# Mutating a nanobody against a MoaD/ThiS family protein

The target, a MoaD/ThiS family protein from Flavobacteriales: MPTKVLSFGMLSEITGSEFSVSAEDTKALESELFDRFPKLSEIKFAIAVNKKIVHEKTPLSQTDEIALMPPYSGG

The starting nanobody: EVQLVESGGGLVQAGGSLRLFCAASGFTDSGGFMAWLRQAPGKRREWVALIPGDGYEVYADSVKDRFTISRDNAKNTVSLQMNSLKPEDTAIYFCAREQSPTRLLWGQGTQVTVSS

This is the structural model for those sequences.
């Protein structure tokens, strides 16, 4: 079942501001994203699950909220 | 001219609280996300919290459940309530606003110092 993803900043130009994924965890999510949007593999972005940035493999369910955080430009 | 002005910083003891405010002026568009970032001495600037115009807010892991971001679209302001402050939270805090998907604007920053 699809899980909703919100993309912010420059990421939304690549993915659209809102879309769905079927991945079961954040590592599968990265694979699905890179397959569907190859330009994302060239960008350092952060994944948030349920309003919290995560750094490790995190299980996902269809009720989870996923956000892709844009790279901040240091200037 | 578009400007972002932060306020509310200061010196506080560990365990204390502060509330930061940011006023945006000169904007003709109300739709972009607003955010807080911070830069500690000798460290790179990092995301603290982000709040879209529509949708849900997001927090850095290190501040989740201690900080709360909120915005007032009518006044074009964003605030950051910071509770249970730690010395590690010592940094210059910057307000930021998305002007376009490729352009993030931010202000001069406000200093927060948390003493042990």
């Amino acid at each position: 079942m699809p899980t909703k993803v919100l993309s912010f900043g420059m990421l939304s130009e690549i993915t659209g501001s809102e879309f769905s994924v079927s991945a079961e965890d954040t590592k599968a999510l990265e694979s699905e994203l890179f397959d569907r949007f190859p330009k994302l593999s060239e960008i350092k972005f952060a994944i948030a699950v349920n309003k919290k940035i995560v750094h490790e493999k995190t299980p996902l369910s269809q009720t989870d909220e996923i956000a892709l955080m844009p790279p901040y430009s240091g200037g | 001219e578009v400007q972002l002005v932060e306020s509310g910083g200061g010196l506080v003891q560990a365990g204390g609280s502060l509330r930061l405010f940011c006023a945006a002026s000169g904007f003709t568009d109300s739709g972009g996300f607003m955010a807080w970032l911070r830069q500690a001495p000798g460290k790179r600037r990092e995301w603290v919290a982000l709040i879209p115009g529509d949708g849900y807010e997001v927090y850095a892991d290190s501040v989740k459940d201690r900080f709360t971001i909120s915005r007032d679209n009518a006044k074009n302001t964003v605030s950051l309530q910071m509770n249970s402050l730690k010395p590690e939270d010592t940094a210059i805090y910057f307000c930021a606003r998305e002007q376009s998907p490729t352009r993030l604007l931010w202000g001069q920053g406000t200093q927060v110092t948390v003493s042990s």

The site spans hydrophobic strand residues of the target (Leu6, Phe8, Ala48, Ala67, Met69), a loop carrying Lys51, Lys52 and Ile53, helical Met10 and Glu13, and the tail around Tyr72.

Every structure and effect on binding here comes from computer prediction, not measurement. Numbering is sequential along each chain, rather than by an antibody scheme. Mutations are made in the nanobody's parent sequence, the best design so far, and are kept only if the mutant improves on it.

## Isoleucine in place of Tyr56, leucine in place of Val58

Problem: How do two aliphatic replacements in CDR2 fare?

Solution: The pair is predicted to be harmful. In the parent sequence, Tyr56 touches target Leu6, Lys51, Glu65 and Ala67 and hydrogen-bonds to the Ile66 backbone, while Val58 meets target Ala48 and Met69. The mutant cannot be placed reliably, perhaps because that fit is disturbed.

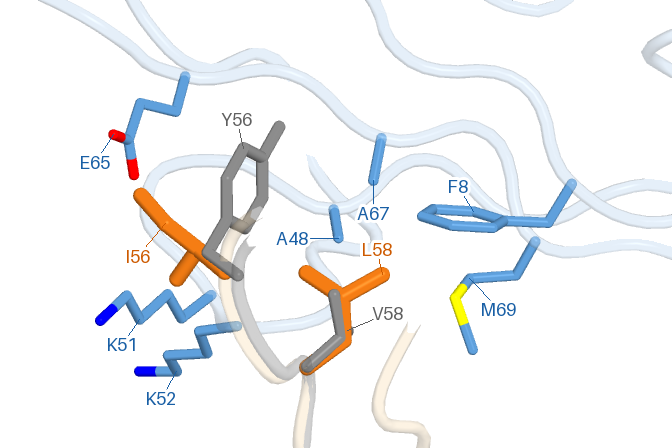
Ile56 and Leu58 overlaid on the parent pose near target Ala48, Lys51 and Met69, with old side chains gray, new ones orange and target residues blue. Dashes in these pictures mark polar contacts in a single prediction; the text follows the consensus of the predictions, so the two can differ.

## Valine in place of Leu50, leucine in place of Tyr56

Problem: What happens when two CDR2 side chains shrink?

Solution: The predicted effect is harmful. Leu50 normally rests against target Phe8 and Met69. Trimming it while removing Tyr56's ring may leave the strands poorly covered, though the new arrangement is uncertain.

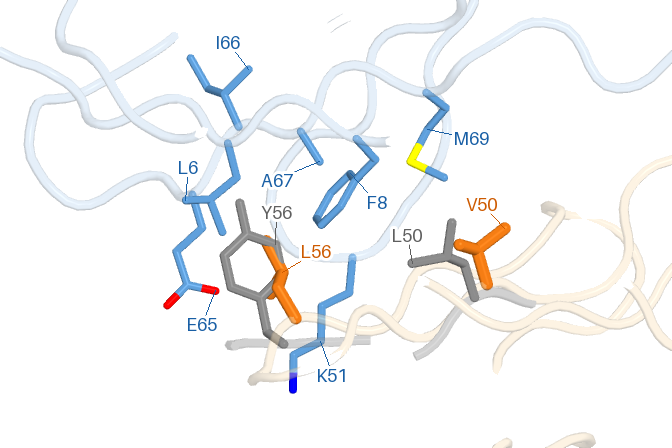
Val50 and Leu56 with target Leu6, Phe8 and Met69.

## Methionine in place of Tyr56, glutamate in place of Tyr59

Problem: Can flexible side chains replace both CDR2 tyrosines?

Solution: This exchange is predicted to be harmful. Tyr59's backbone hydrogen-bonds with those of target Lys51 and Ile53. Glutamate could in principle do likewise, but no dependable complex emerges to show it.

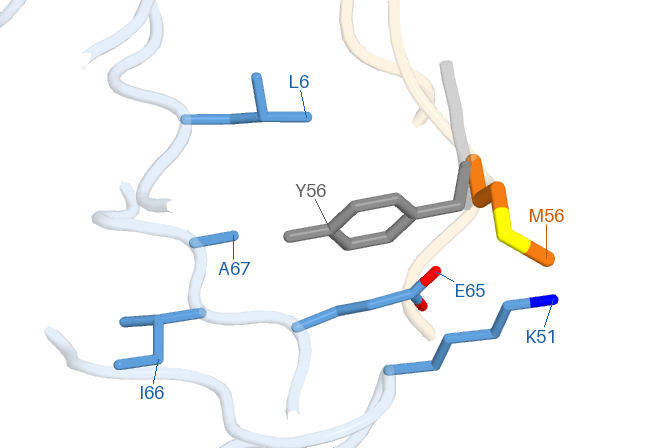
Met56 overlaid on the parent pose near target Leu6, Lys51 and Glu65.

## Aspartate in place of Glu57, alanine in place of Thr102

Problem: What does shortening one residue each in CDR2 and CDR3 do?

Solution: It is predicted to be harmful. Glu57 forms a salt bridge with target Lys51, while Thr102 only grazes target Glu13. Aspartate keeps the charge with less reach, but the mutant's uncertain placement leaves the cause open.

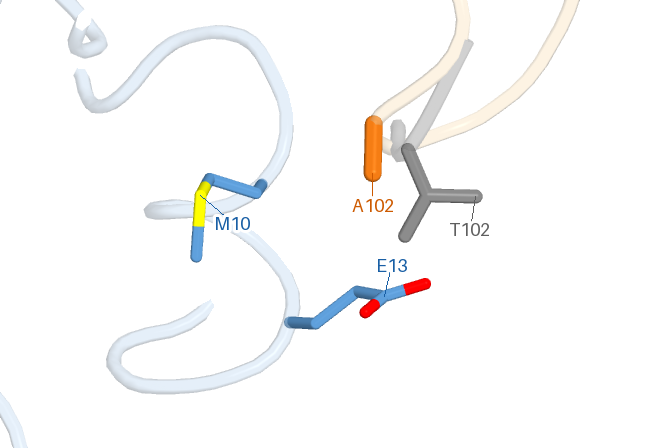
Ala102 overlaid on the parent pose near target Met10 and Glu13.

## Valine in place of Tyr59, threonine in place of Glu98

Problem: Do small, branched residues suit these positions?

Solution: Together they are predicted to be harmful. Tyr59 lies along the target's Lys51 loop, and CDR3's Glu98 brushes target Gly9. The mutant's contacts are too uncertain to explain the decline.

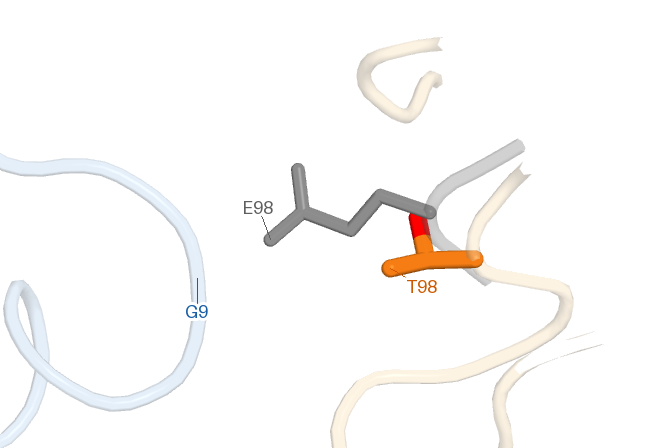
Thr98 overlaid on the parent pose near target Gly9.

## Serine in place of Pro52, threonine in place of Ser100

Problem: How do these small hydroxyl residues fare in CDR2 and CDR3?

Solution: They are predicted to be very helpful, and the mutant becomes the parent sequence. Ser52 touches target Phe8 as proline did, and position 100 still lacks a steady contact. Elsewhere, Tyr56 gains a hydrogen bond to the target's Lys51 backbone and Val58 reaches target Ile53, while Glu57 loses its salt bridge. Removing proline may let CDR2 settle differently, although either mutation could be responsible.

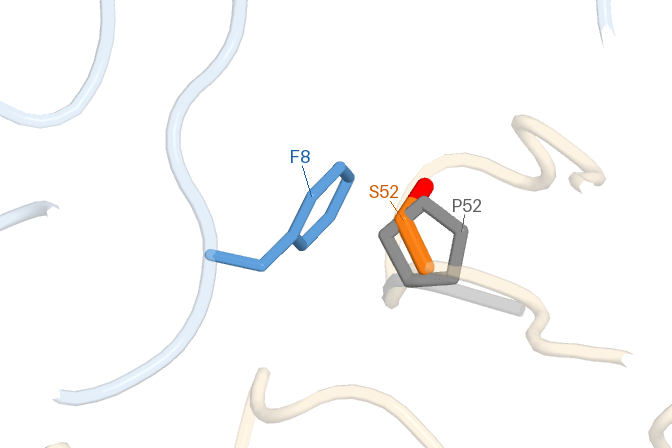
Serine in place of Pro52 beside target Phe8.

## Glutamate in place of Phe33, methionine in place of Val58

Problem: What follows from a charge in CDR1 and a longer residue in CDR2?

Solution: A very harmful effect is predicted. Phe33 lies against target Phe8, and Val58 against target Ala48, Ile53 and Met69. The mutant finds no convincing position, plausibly because a carboxylate suits this oily surface poorly or methionine crowds it.

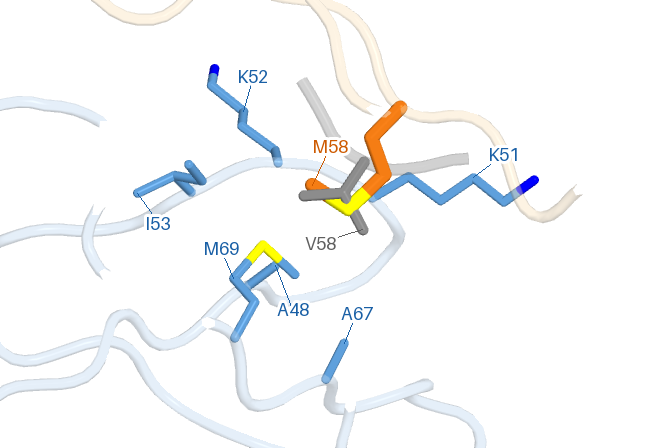
Met58 with target Ala48, Ile53 and Met69.

## Isoleucine in place of Leu50, threonine in place of Glu57

Problem: Does branching nearer the backbone matter in CDR2?

Solution: These mutations are predicted to be very harmful. Leu50 covers target Phe8 and Met69, whereas Glu57 now only skims target Lys51. Leucine's shape may matter, but there is no trustworthy mutant structure to confirm this.

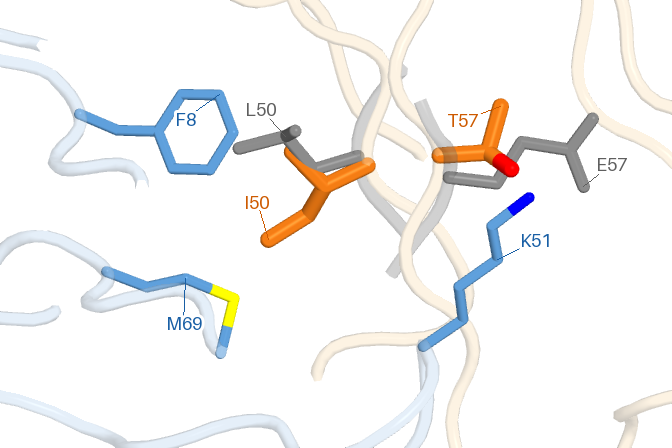
Ile50 and Thr57 with target Phe8, Lys51 and Met69.

## Phenylalanine in place of both Tyr56 and Tyr59

Problem: What happens when both rings shed their hydroxyls?

Solution: The change is predicted to be helpful, and both mutations join the parent sequence. Position 56 gives up its contact and hydrogen bond with target Lys51, keeps Leu6 and Glu65, and adds Phe8 and Ala67. Phe59 preserves both backbone pairings. A less polar ring at 56 may suit the hydrophobic strands, though its effect is not isolated.

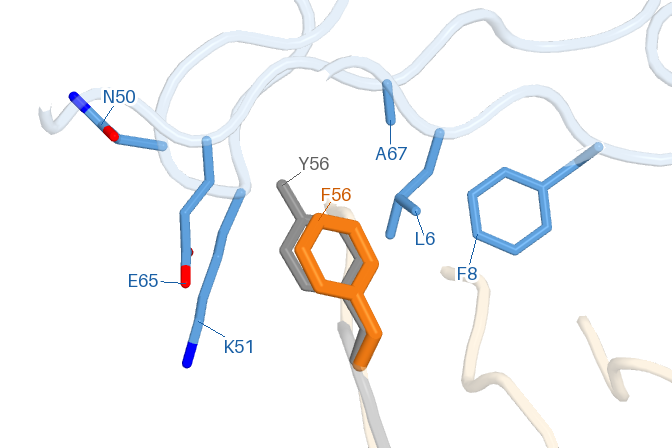
Phe56 with target Leu6, Phe8, Glu65 and Ala67.

## Threonine in place of Phe59, isoleucine in place of Leu104

Problem: How do branched replacements at opposite ends of the interface fare?

Solution: They are predicted to be very harmful. Thr59 keeps the backbone bonds, but CDR3's Ile104 loses leucine's contact with target Tyr72, and framework Lys64 leaves target Lys51. New contacts, from Phe33 to target Pro70 and Val58 to target Lys51, apparently do not compensate.

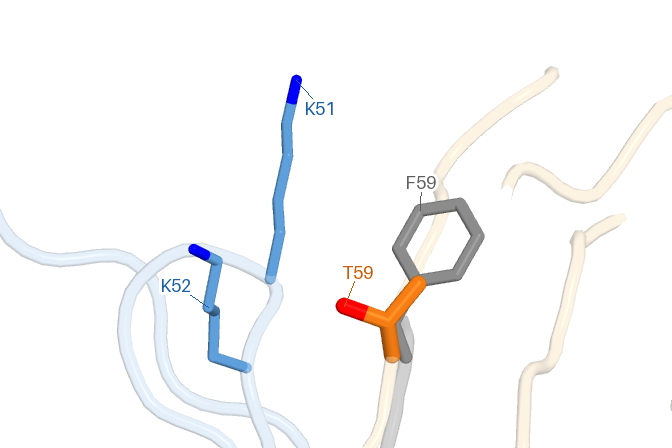
Thr59 with target Lys51 and Lys52.

## Isoleucine in place of Val58, arginine in place of Thr102

Problem: What do extra bulk and a positive charge bring?

Solution: The combination is predicted to be harmful. Ile58 keeps valine's partners and adds target Phe8, while Arg102 turns a glancing contact with target Glu13 into a salt bridge. These gains do not explain the result.

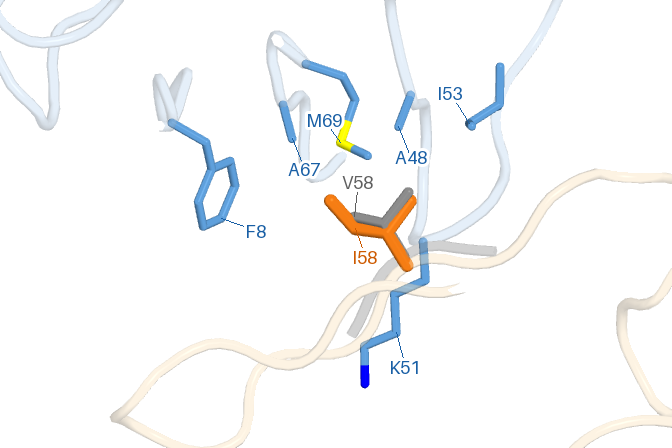
Ile58 with target Phe8, Ala48, Ile53 and Met69.

## Isoleucine in place of Phe33, lysine in place of Pro101

Problem: Can open chains replace rings in CDR1 and CDR3?

Solution: Doing so is predicted to be very harmful. Pro101 touches target Glu13 and shares a backbone hydrogen bond with target Met10. The mutant has no reliable placement, perhaps from losing proline's rigidity or Phe33's aromatic contact with target Phe8.

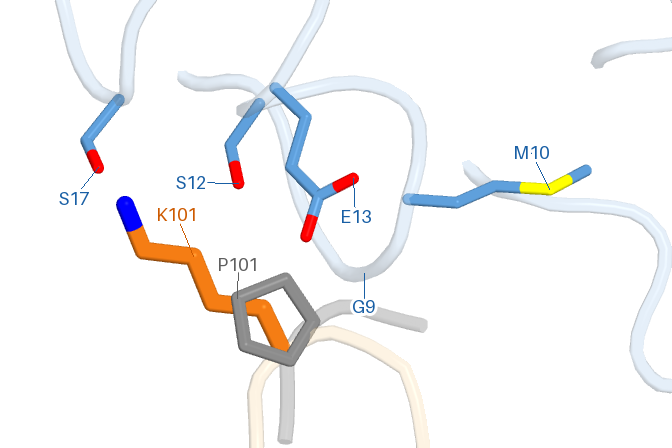
Lys101 with target Met10, Ser12 and Glu13.

## Tryptophan in place of Met34, leucine in place of Gln99

Problem: What do larger or more hydrophobic residues do in CDR1 and CDR3?

Solution: This pair is predicted to be helpful and enters the parent sequence. Neither position steadily touches the target before or after, and Glu98 loses a hydrogen bond to the target's Gly9 backbone. Contacts offer no explanation, though an effect on loop shape is possible.

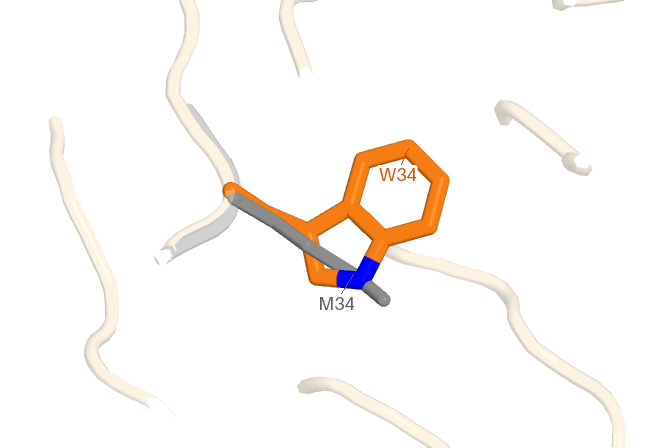
Tryptophan in place of Met34, with no target residue close enough to draw.

## Valine in place of Phe59, serine in place of Pro101

Problem: Do side chains matter where the backbone makes the bonds?

Solution: Here the mutations are predicted to be very harmful. Val59 stays paired with target Lys51 but loses Ile53. Ser101 retains proline's contacts and adds a hydrogen bond to target Glu13, and Val58 gains target Lys51. The lost pairing or a looser CDR3 may outweigh these additions.

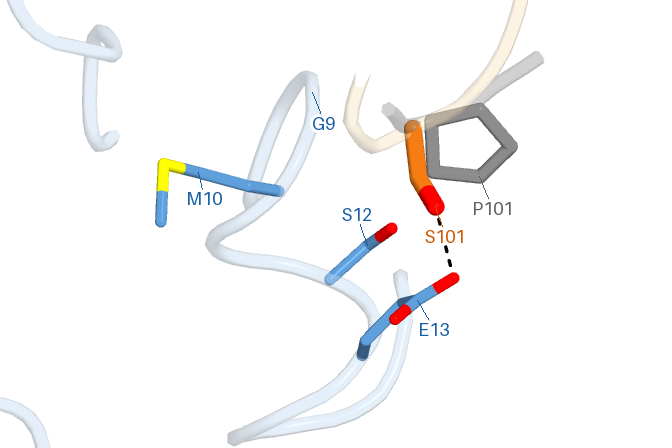
Ser101 with target Met10 and Glu13.

## Leucine in place of both Phe56 and Glu57

Problem: How do neighbouring leucines fare in CDR2?

Solution: The predicted outcome is very harmful. Leu56 holds target Leu6 and Phe8 but loses Glu65 and Ala67, suggesting it covers less than the ring. Position 57 still only brushes target Lys51. Farther away, framework Arg44 leaves target Gly74, and Arg45 loses hydrogen bonds to target Tyr72 and Gly74.

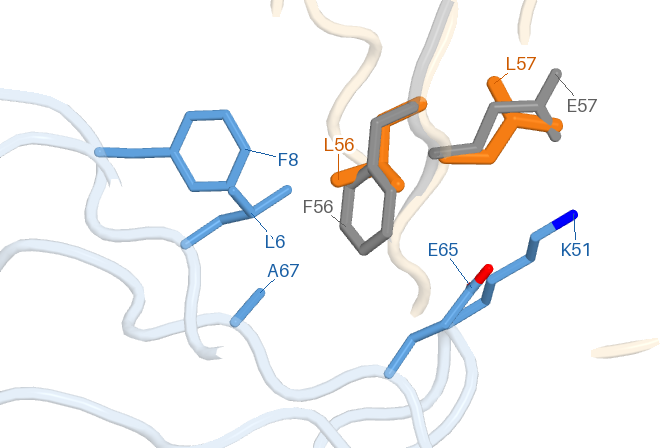
Leu56 and Leu57 with target Leu6, Phe8 and Lys51.

## Methionine in place of Leu50, lysine in place of Phe56

Problem: Do long, flexible residues suit the target's strands?

Solution: These two are predicted to be very harmful. Leu50 and Phe56 both meet target Phe8, where a charge and a changed shape probably fit poorly, though the mutant's position is unresolved.

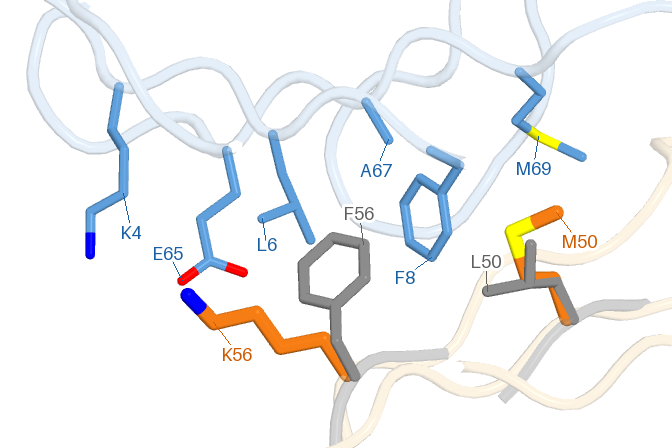
Met50 and Lys56 with target Leu6, Phe8 and Met69.

## The resulting nanobody

The best design overall: EVQLVESGGGLVQAGGSLRLFCAASGFTDSGGFWAWLRQAPGKRREWVALISGDGFEVFADSVKDRFTISRDNAKNTVSLQMNSLKPEDTAIYFCARELTPTRLLWGQGTQVTVSS

It carries Trp34, Ser52, Phe56, Phe59, Leu99 and Thr100. Its interface is modelled with confidence, and it is predicted to bind far better than the start.

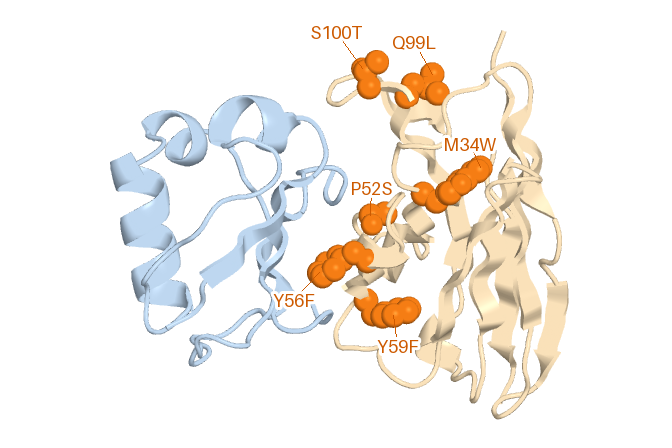
The final complex, with the target pale blue, the nanobody pale orange and mutated side chains as orange spheres.

## What this target wants

The predictions favor a hydrophobic cover for the target's strands: aromatic rings at nanobody positions 33 and 56, leucine at 50 and compact valine at 58. They also favor an aromatic residue at 59, whose backbone pairs with target Lys51 and Ile53, and proline at 101 beside the target's helix. Nanobody Leu37, Trp47, Leu104 and Trp106 surround target Tyr72, while Arg45 hydrogen-bonds to the tail.

Ser52 with Thr100, and Trp34 with Leu99, are favored despite little direct contact. Because mutations come in pairs, preferences at single positions remain inferences. With that caution, the predictions argue against charges at 33 or 56, non-aromatic residues at 56 or 59, reshaping Leu50, enlarging Val58 and replacing Pro101.